# A nanobody against a PepSY domain

A phenylalanine on a helix near the start of the chain is the most distinctive residue of this site. The target is a PepSY domain-containing protein from Alphaproteobacteria, and the binder is a nanobody with three binding loops, CDR1 to CDR3.

Target sequence: MTPFDIIARLNAARIHHTITSIRDDALLIDAAVPGERWEIEVFEDGHVEVERYRSDGEIADEAALTDLLARFSDNS

Starting nanobody: QVQLVESGGGPVEAGGSLRLSCAASGRTRGILLMAWFRQAPGKEREFLSVLLWINGATSIADSVKGRFTMSRDPAKITVYLQMNGLKPEDTAVYYCAATRVLEYGYYETEGSYDDWGQGTQVTVSS

The predicted pose of the binder on its target:
């Protein structure tokens, strides 16, 4: 399945996606559906790798953002 | 910023052939797509073809399929449009475009491209 075929199928399914080059030898198709994010890597030789990320369903408030920013400040 | 420079346009007789070139320079790392568009007088820009930089795969618009082909030279960071069987209706300014990012996979839409060349005129006489 070519990258153009993947794009056409995602569009037909009305799945939002962004495509970028992440290395000299691969492209990334980053697709989002409710509760999941999919990373589809297509390599120069046509080889495809897929990673799925599933939401745990928890909705946090602004305190979670504050915790995030404090954690990176502690690590700097 | 990617700088794009088209060349190879000019006058040609109907039935003839031309090969357009587009050389990319500047910040060329991370180019995802390079594409060819054209604009005839008084018309909207028309998508012709797109090339995926990582492997050179192409997609060609139905209106020119069988007559136009797209290719690349990765060493020169250059793409080509080979145009055969040219017709007076192919008379237009031909533009090269590039982008590092594509949302929704709309590679046929001019707004999807960040960098554009100045264009090269192709004039087909009968």
């Amino acid at each position: 399945m070519t990258p153009f075929d993947i794009i056409a199928r995602l569009n037909a399914a009305r799945i939002h996606h962004t495509i970028t080059s992440i290395r000299d030898d691969a492209l990334l198709i980053d697709a989002a559906v409710p509760g999941e994010r999919w990373e589809i890597e297509v390599f120069e030789d046509g080889h495809v790798e897929v990673e799925r990320y599933r939401s745990d369903g928890e909705i946090a408030d602004e305190a979670a953002l504050t915790d995030l920013l404090a954690r990176f400040s502690d690590n700097s | 910023q990617v700088q794009l420079v088209e060349s190879g346009g000019g006058p040609v007789e109907a039935g003839g052939s031309l090969r357009l070139s587009c050389a990319a320079s500047g910040r060329t790392r991370g180019i995802l797509l390079m594409a060819w568009f054209r604009q005839a007088p008084g018309k909207e820009r028309e998508f012709l073809s797109v090339l995926l930089w990582i492997n050179g795969a192409t997609s060609i618009a139905d209106s020119v399929k069988g007559r136009f082909t797209m290719s690349r030279d990765p060493a020169k960071i250059t793409v080509y449009l080979q145009m055969n069987g040219l017709k007076p209706e192919d008379t237009a300014v031909y533009y090269c475009a590039a982008t590092r990012v594509l949302e929704y996979g709309y590679y046929e839409t001019e707004g999807s491209y960040d960098d554009w060349g100045q264009g090269t005129q192709v004039t087909v006489s009968s």

Besides that phenylalanine, F4, the target's site includes a strand from H17 to S21, the hydrophobic L27, and the acidic D24, D25 and E44. Numbering is sequential along each chain and follows no antibody scheme.

All structures here are computed, so every effect on binding is a prediction rather than a measurement. Each variant mutates the nanobody and is compared with the parent sequence, the best design up to that point.

## CDR3 and CDR1 along the target's strand

Would Y104D be expected to leave the nanobody binding any differently from the starting sequence?

Result: Yes, more strongly in the prediction. The starting nanobody has no reliable placement on the target, whereas the variant does. The D104 backbone hydrogen-bonds to target N11 and the H17 backbone. Its side chain rests against target H16 and hydrogen-bonds to it and to the H17 backbone. A short carboxylate plausibly suits these nearby donors. This variant becomes the parent sequence.

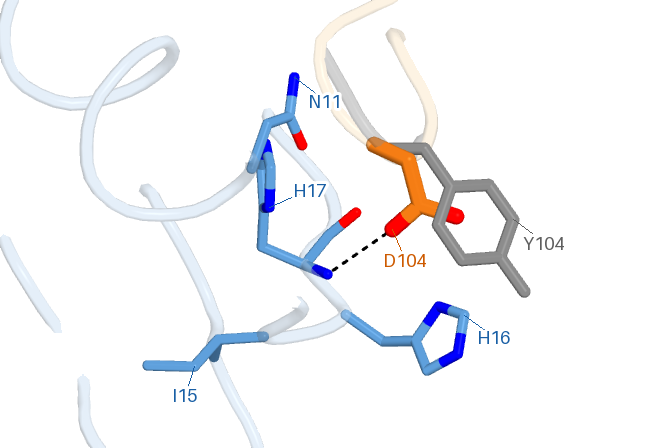
Y104D beside target N11, I15, H16 and H17, with the old side chain gray, the new one orange and target residues blue. The close-ups each come from a single predicted structure, whose polar contacts are dashed; the description keeps to bonds found in a majority of the models.

Quick question: does I31L improve predicted binding?

Result: No, it stays about the same. Either isomer only grazes target S21 from CDR1. Nanobody L32 loses its packing against target L27, at no evident cost. The mutation is not kept.

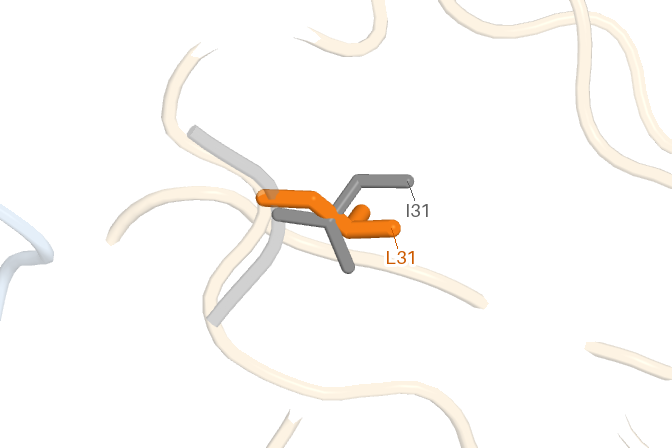
I31L, with no target residue near enough to draw.

Does G105P strengthen the nanobody's modeled hold on the target?

Result: No, predicted binding gets far weaker. In the parent sequence, the G105 backbone hydrogen-bonds to target H17, but the variant cannot be placed reliably. Proline restricts the backbone, removes its amide hydrogen and adds bulk, any of which could disturb this stretch of CDR3.

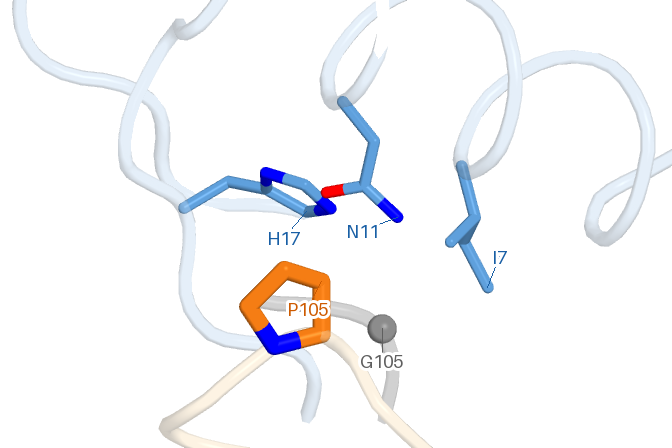
G105P with target I7, N11 and H17.

Would G105V make the nanobody bind any differently in the model?

Result: Yes, far more weakly. Valine retains an amide hydrogen, yet the arrangement that bonds G105 to target H17 is again no longer dependable. This suggests that the position needs glycine's small size or backbone freedom.

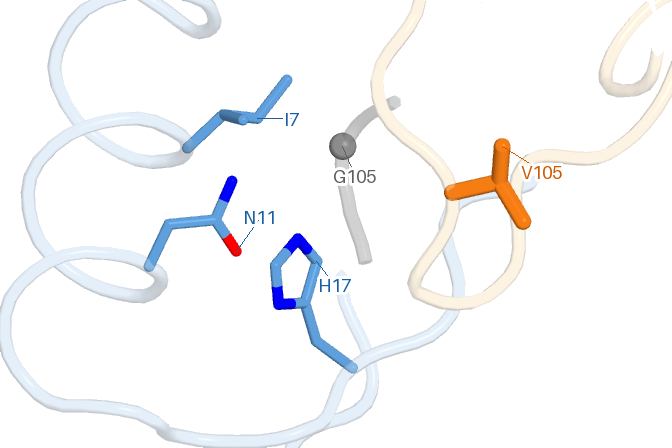
G105V laid onto the parent sequence's pose, with target I7, N11 and H17.

Is G105L predicted to make the nanobody bind better?

Result: No, it is predicted to bind much worse. Leucine branches farther from the backbone than valine does, but it too yields no convincing complex. There may be little room for a side chain between target H17 and the helix.

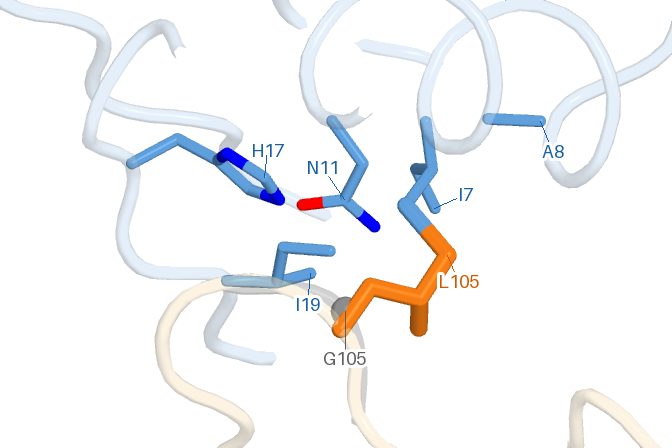
G105L with target I7, A8, N11, H17 and I19.

## CDR1 and CDR2, from the strand to the acidic patch

Do I31T and L52P together strengthen the predicted hold?

Result: No, it gets far weaker. In the parent sequence, I31 merely brushes target S21, while L52 nestles against target P3, F4 and L27. The variant has no settled position. Disruption of that hydrophobic contact by proline is plausible, though the effects of the two mutations cannot be separated.

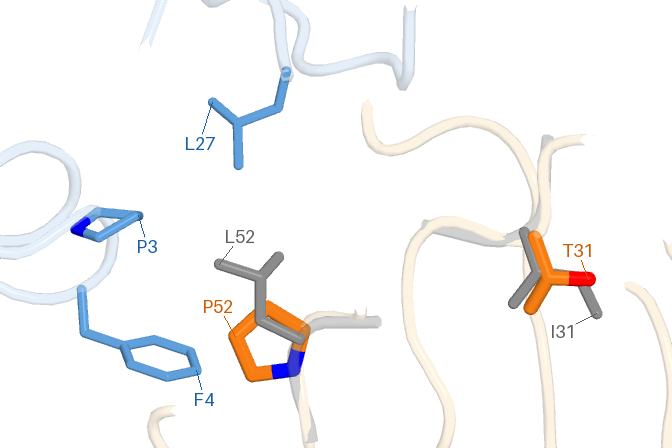
L52P and I31T laid onto the parent sequence's pose, with target P3, F4 and L27.

Would N55D change how strongly the nanobody is expected to bind?

Result: No, essentially not. Both residues skim target E44 from CDR2. A negative charge near glutamate might repel, but the contact is perhaps too marginal to matter. N55 stays.

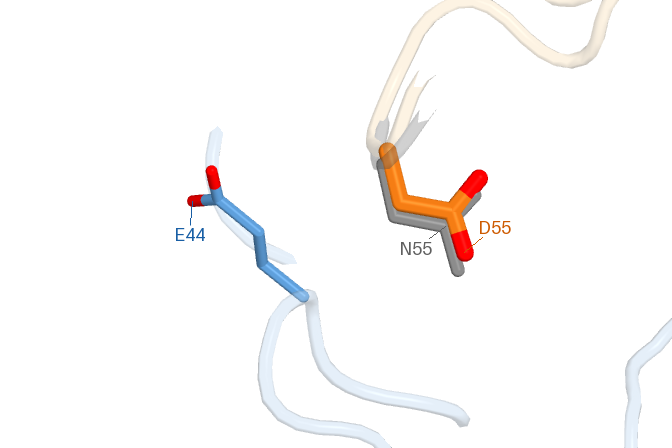
N55D near target E44.

## CDR3 and the neighboring loops

Does V101N make for better binding in the model?

Result: No, modeled binding is worse. V101 in CDR3 sits against target T20, whereas asparagine only brushes I19 and T20. Valine's nonpolar branches probably fit against threonine better than a polar amide does.

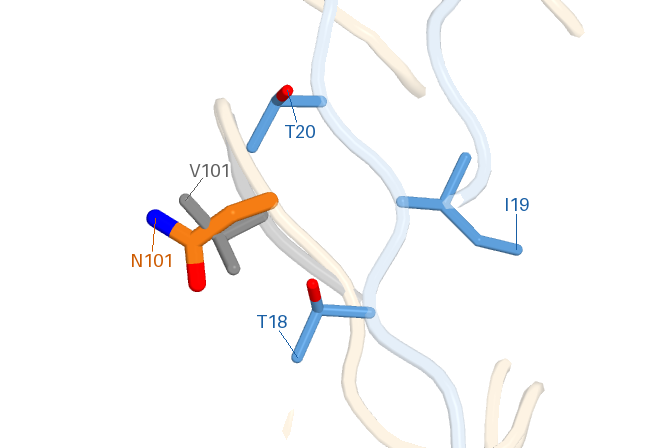
V101N with target T18, I19 and T20.

Does D104R tighten the nanobody's computed grip?

Result: No, predicted binding weakens. Arginine keeps the backbone hydrogen bonds to target N11 and H17 and still lies against H16. It loses aspartate's side-chain bonds to H16 and the H17 backbone, which suggests that a short hydrogen-bond acceptor matters here.

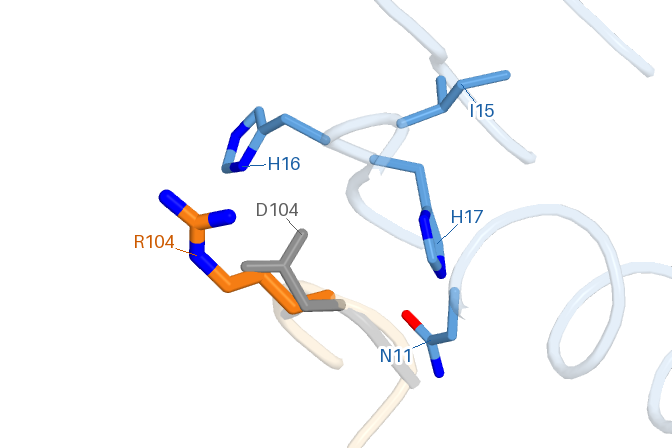
D104R with target N11, I15, H16 and H17.

Would D104S with Y107R be expected to bind any differently from the parent sequence?

Result: Yes, more weakly in the prediction, and the placement becomes uncertain. The pair removes both the carboxylate that bonds to target H16 and H17 and the aromatic ring that lies against target F4. Either loss could be responsible.

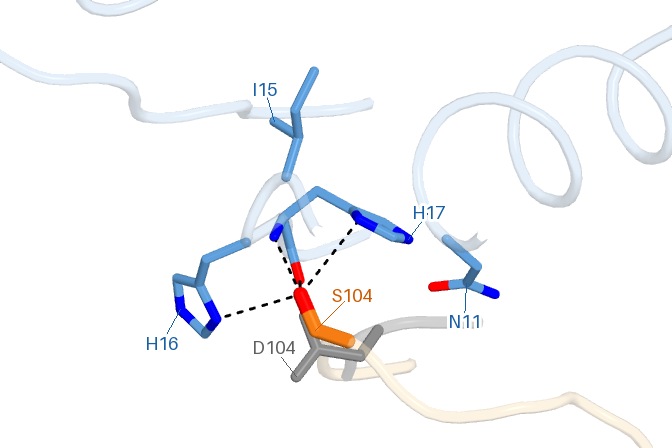
D104S with target N11, I15, H16 and H17.

Quick question: do I54Y and L102D improve predicted binding?

Result: No, it gets worse. In the parent sequence, I54 in CDR2 contacts target D25, A26 and E44, while L102 packs against target I19 and pairs with its backbone. The variant finds no reliable fit. Tyrosine may be too bulky, or aspartate too polar beside I19, but neither is tested alone.

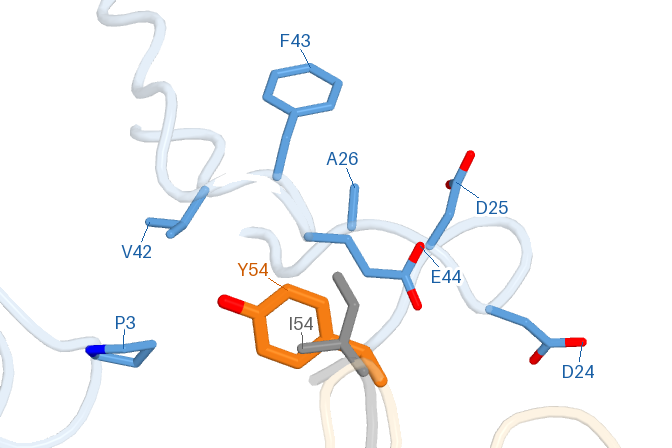
I54Y with target residues including D24, D25, A26 and E44.

Does G105D strengthen the modeled hold?

Result: No, it gets weaker. The predicted drop is smaller than with proline, valine or leucine, but glycine's bond to target H17 again gives way to an uncertain placement. Polar and nonpolar replacements both do worse, consistent with a need for space or flexibility.

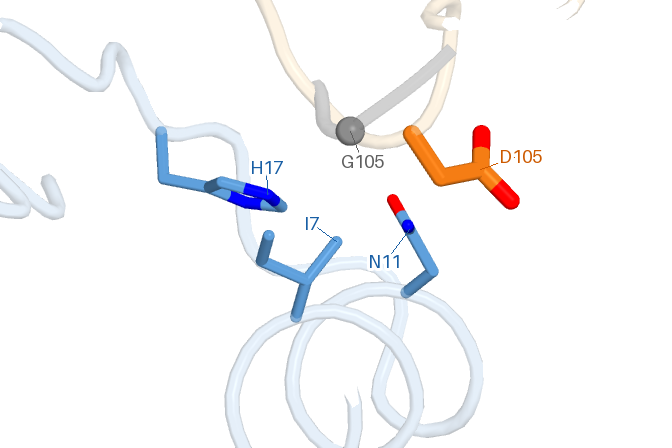
G105D with target I7, N11 and H17.

## Around the acidic patch and the end of the strand

Would G30Q and I54A together alter predicted binding?

Result: Yes, it becomes weaker, with no trustworthy arrangement of the complex. In the parent sequence, G30 hardly reaches target S21, while I54 leans on D25, A26 and E44. Alanine offers less packing surface, and glutamine could reshape CDR1, so the cause remains open.

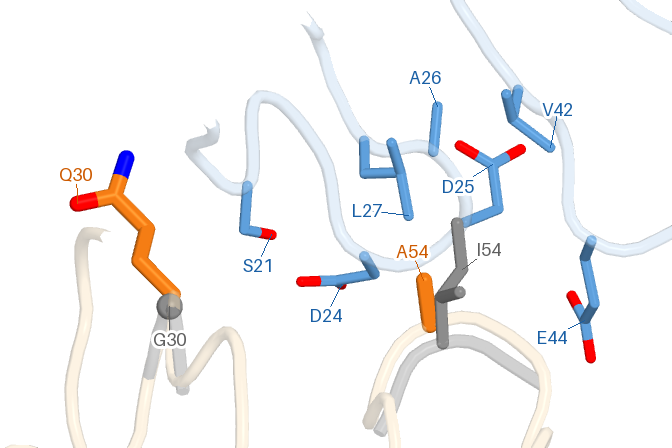
I54A and G30Q with target residues including S21, D25, A26 and E44.

Is N55G expected to make the nanobody bind better?

Result: Yes, predicted binding goes up. Position 55 still only skims target E44, but neighboring I54 gains packing against target D24, while nanobody L32 loses its contact with L27. Glycine may let CDR2 settle more closely against the acidic patch. N55G joins Y104D in the parent sequence.

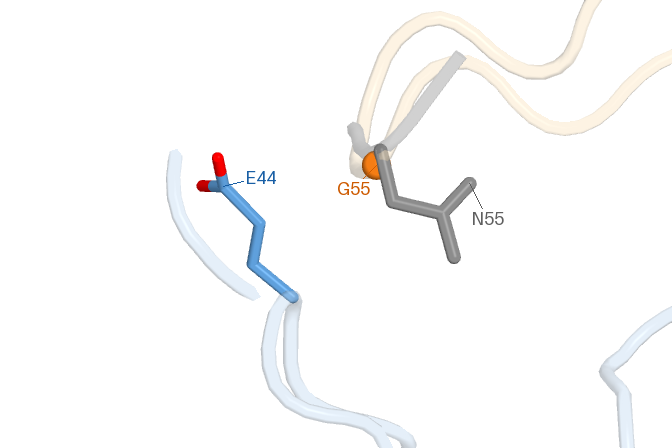
N55G near target E44.

Does R100K strengthen the computed hold on the target?

Result: No, it stays roughly where it was. Both residues are long and positively charged, and both make only glancing contact with target I19, T20 and S21. R100 is retained in CDR3.

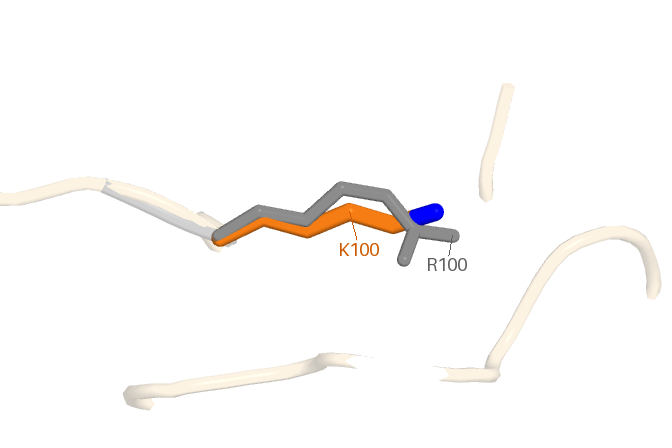
R100K, with no target residue close enough to show.

Would L32H leave the nanobody binding any differently in the model?

Result: Yes, far more weakly. L32 in CDR1 rests on target I19 and T20, and with histidine there is no dependable bound position. A rigid, polar ring is probably a poor substitute for leucine against this surface.

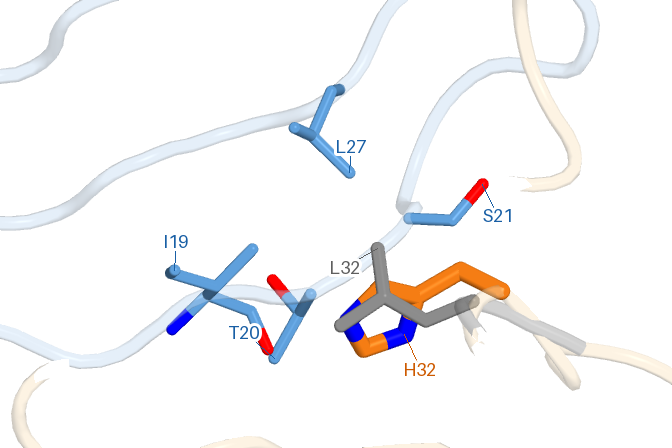
L32H with target I19, T20, S21 and L27.

## The helix face and the periphery

Do I31L and L52I together improve predicted binding?

Result: Yes, it goes up. The contacts do not explain why: position 31 still grazes target S21, and position 52 still meets P3, F4 and L27. I31L alone is neutral in an earlier parent sequence, hinting that isoleucine fits this hydrophobic patch better, but L52I is never tested alone. Both mutations are carried forward.

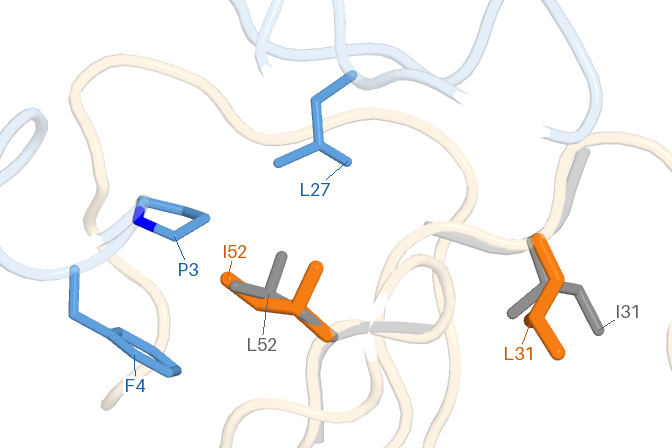
L52I and I31L with target P3, F4 and L27.

Does T109D strengthen the nanobody's modeled grip?

Result: No, predicted binding stays about level. Neither residue makes lasting contact with the target from this part of CDR3, which may be why the added charge matters little. The mutation is not kept.

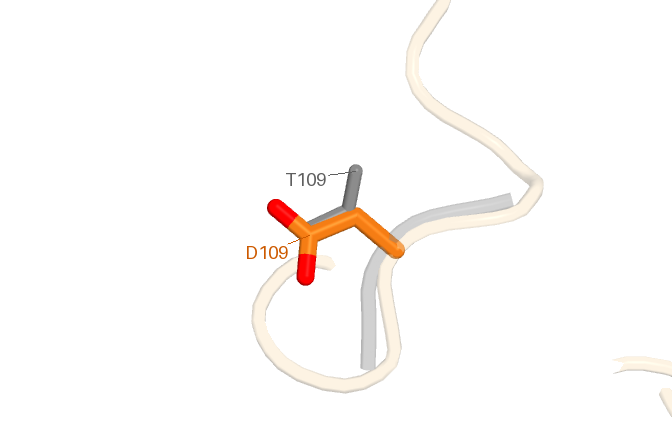
T109D, with no target residue near enough to draw.

Would Y106K be predicted to bind any differently from the parent sequence?

Result: Yes, more strongly in the model. Neither tyrosine nor lysine touches the target consistently from this CDR3 position, so contacts do not account for the gain. Longer-range attraction to the acidic target is one possibility. The mutation is kept.

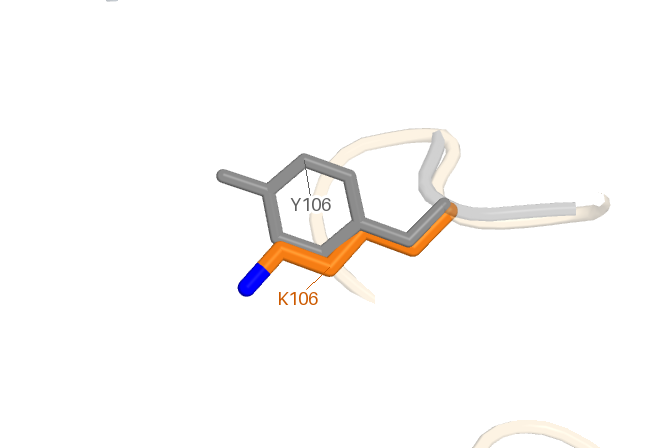
Y106K, with no target residue close enough to show.

## The whole interface

The best design carries I31L, L52I, N55G, Y104D and Y106K. It is predicted to bind far better than the starting nanobody, and its interface is modeled with confidence.

Final nanobody: QVQLVESGGGPVEAGGSLRLSCAASGRTRGLLLMAWFRQAPGKEREFLSVLIWIGGATSIADSVKGRFTMSRDPAKITVYLQMNGLKPEDTAVYYCAATRVLEDGKYETEGSYDDWGQGTQVTVSS

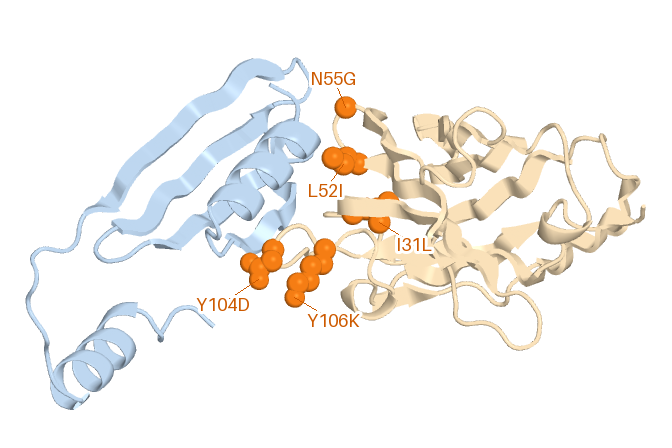
The final complex, with the target pale blue, the nanobody pale orange and side chains that differ from the start as orange spheres.

Along the target's strand, the predictions favor a CDR3 that combines hydrogen bonds with close packing. Nanobody L102 pairs with the backbone of target I19, E103 bonds to T18, and the short acceptor D104 engages H16 and H17, followed by glycine at 105. Aliphatic side chains at nanobody positions 32 and 101 together cover target I19 and T20.

At the helix, the favored design surrounds target F4 with nanobody V50, I52, A57, S59 and Y107, with the branched I52 also meeting P3 and L27. At the acidic patch, the predictions favor isoleucine at nanobody position 54 beside glycine at 55. They also favor lysine over tyrosine at 106, for unclear reasons.

They argue against replacing G105, putting arginine at 104, or introducing polar residues such as histidine at 32 and asparagine at 101. Proline at 52, a larger or smaller residue at 54, aspartate at 102 and arginine at 107 also deserve caution, though that evidence comes only from paired mutations.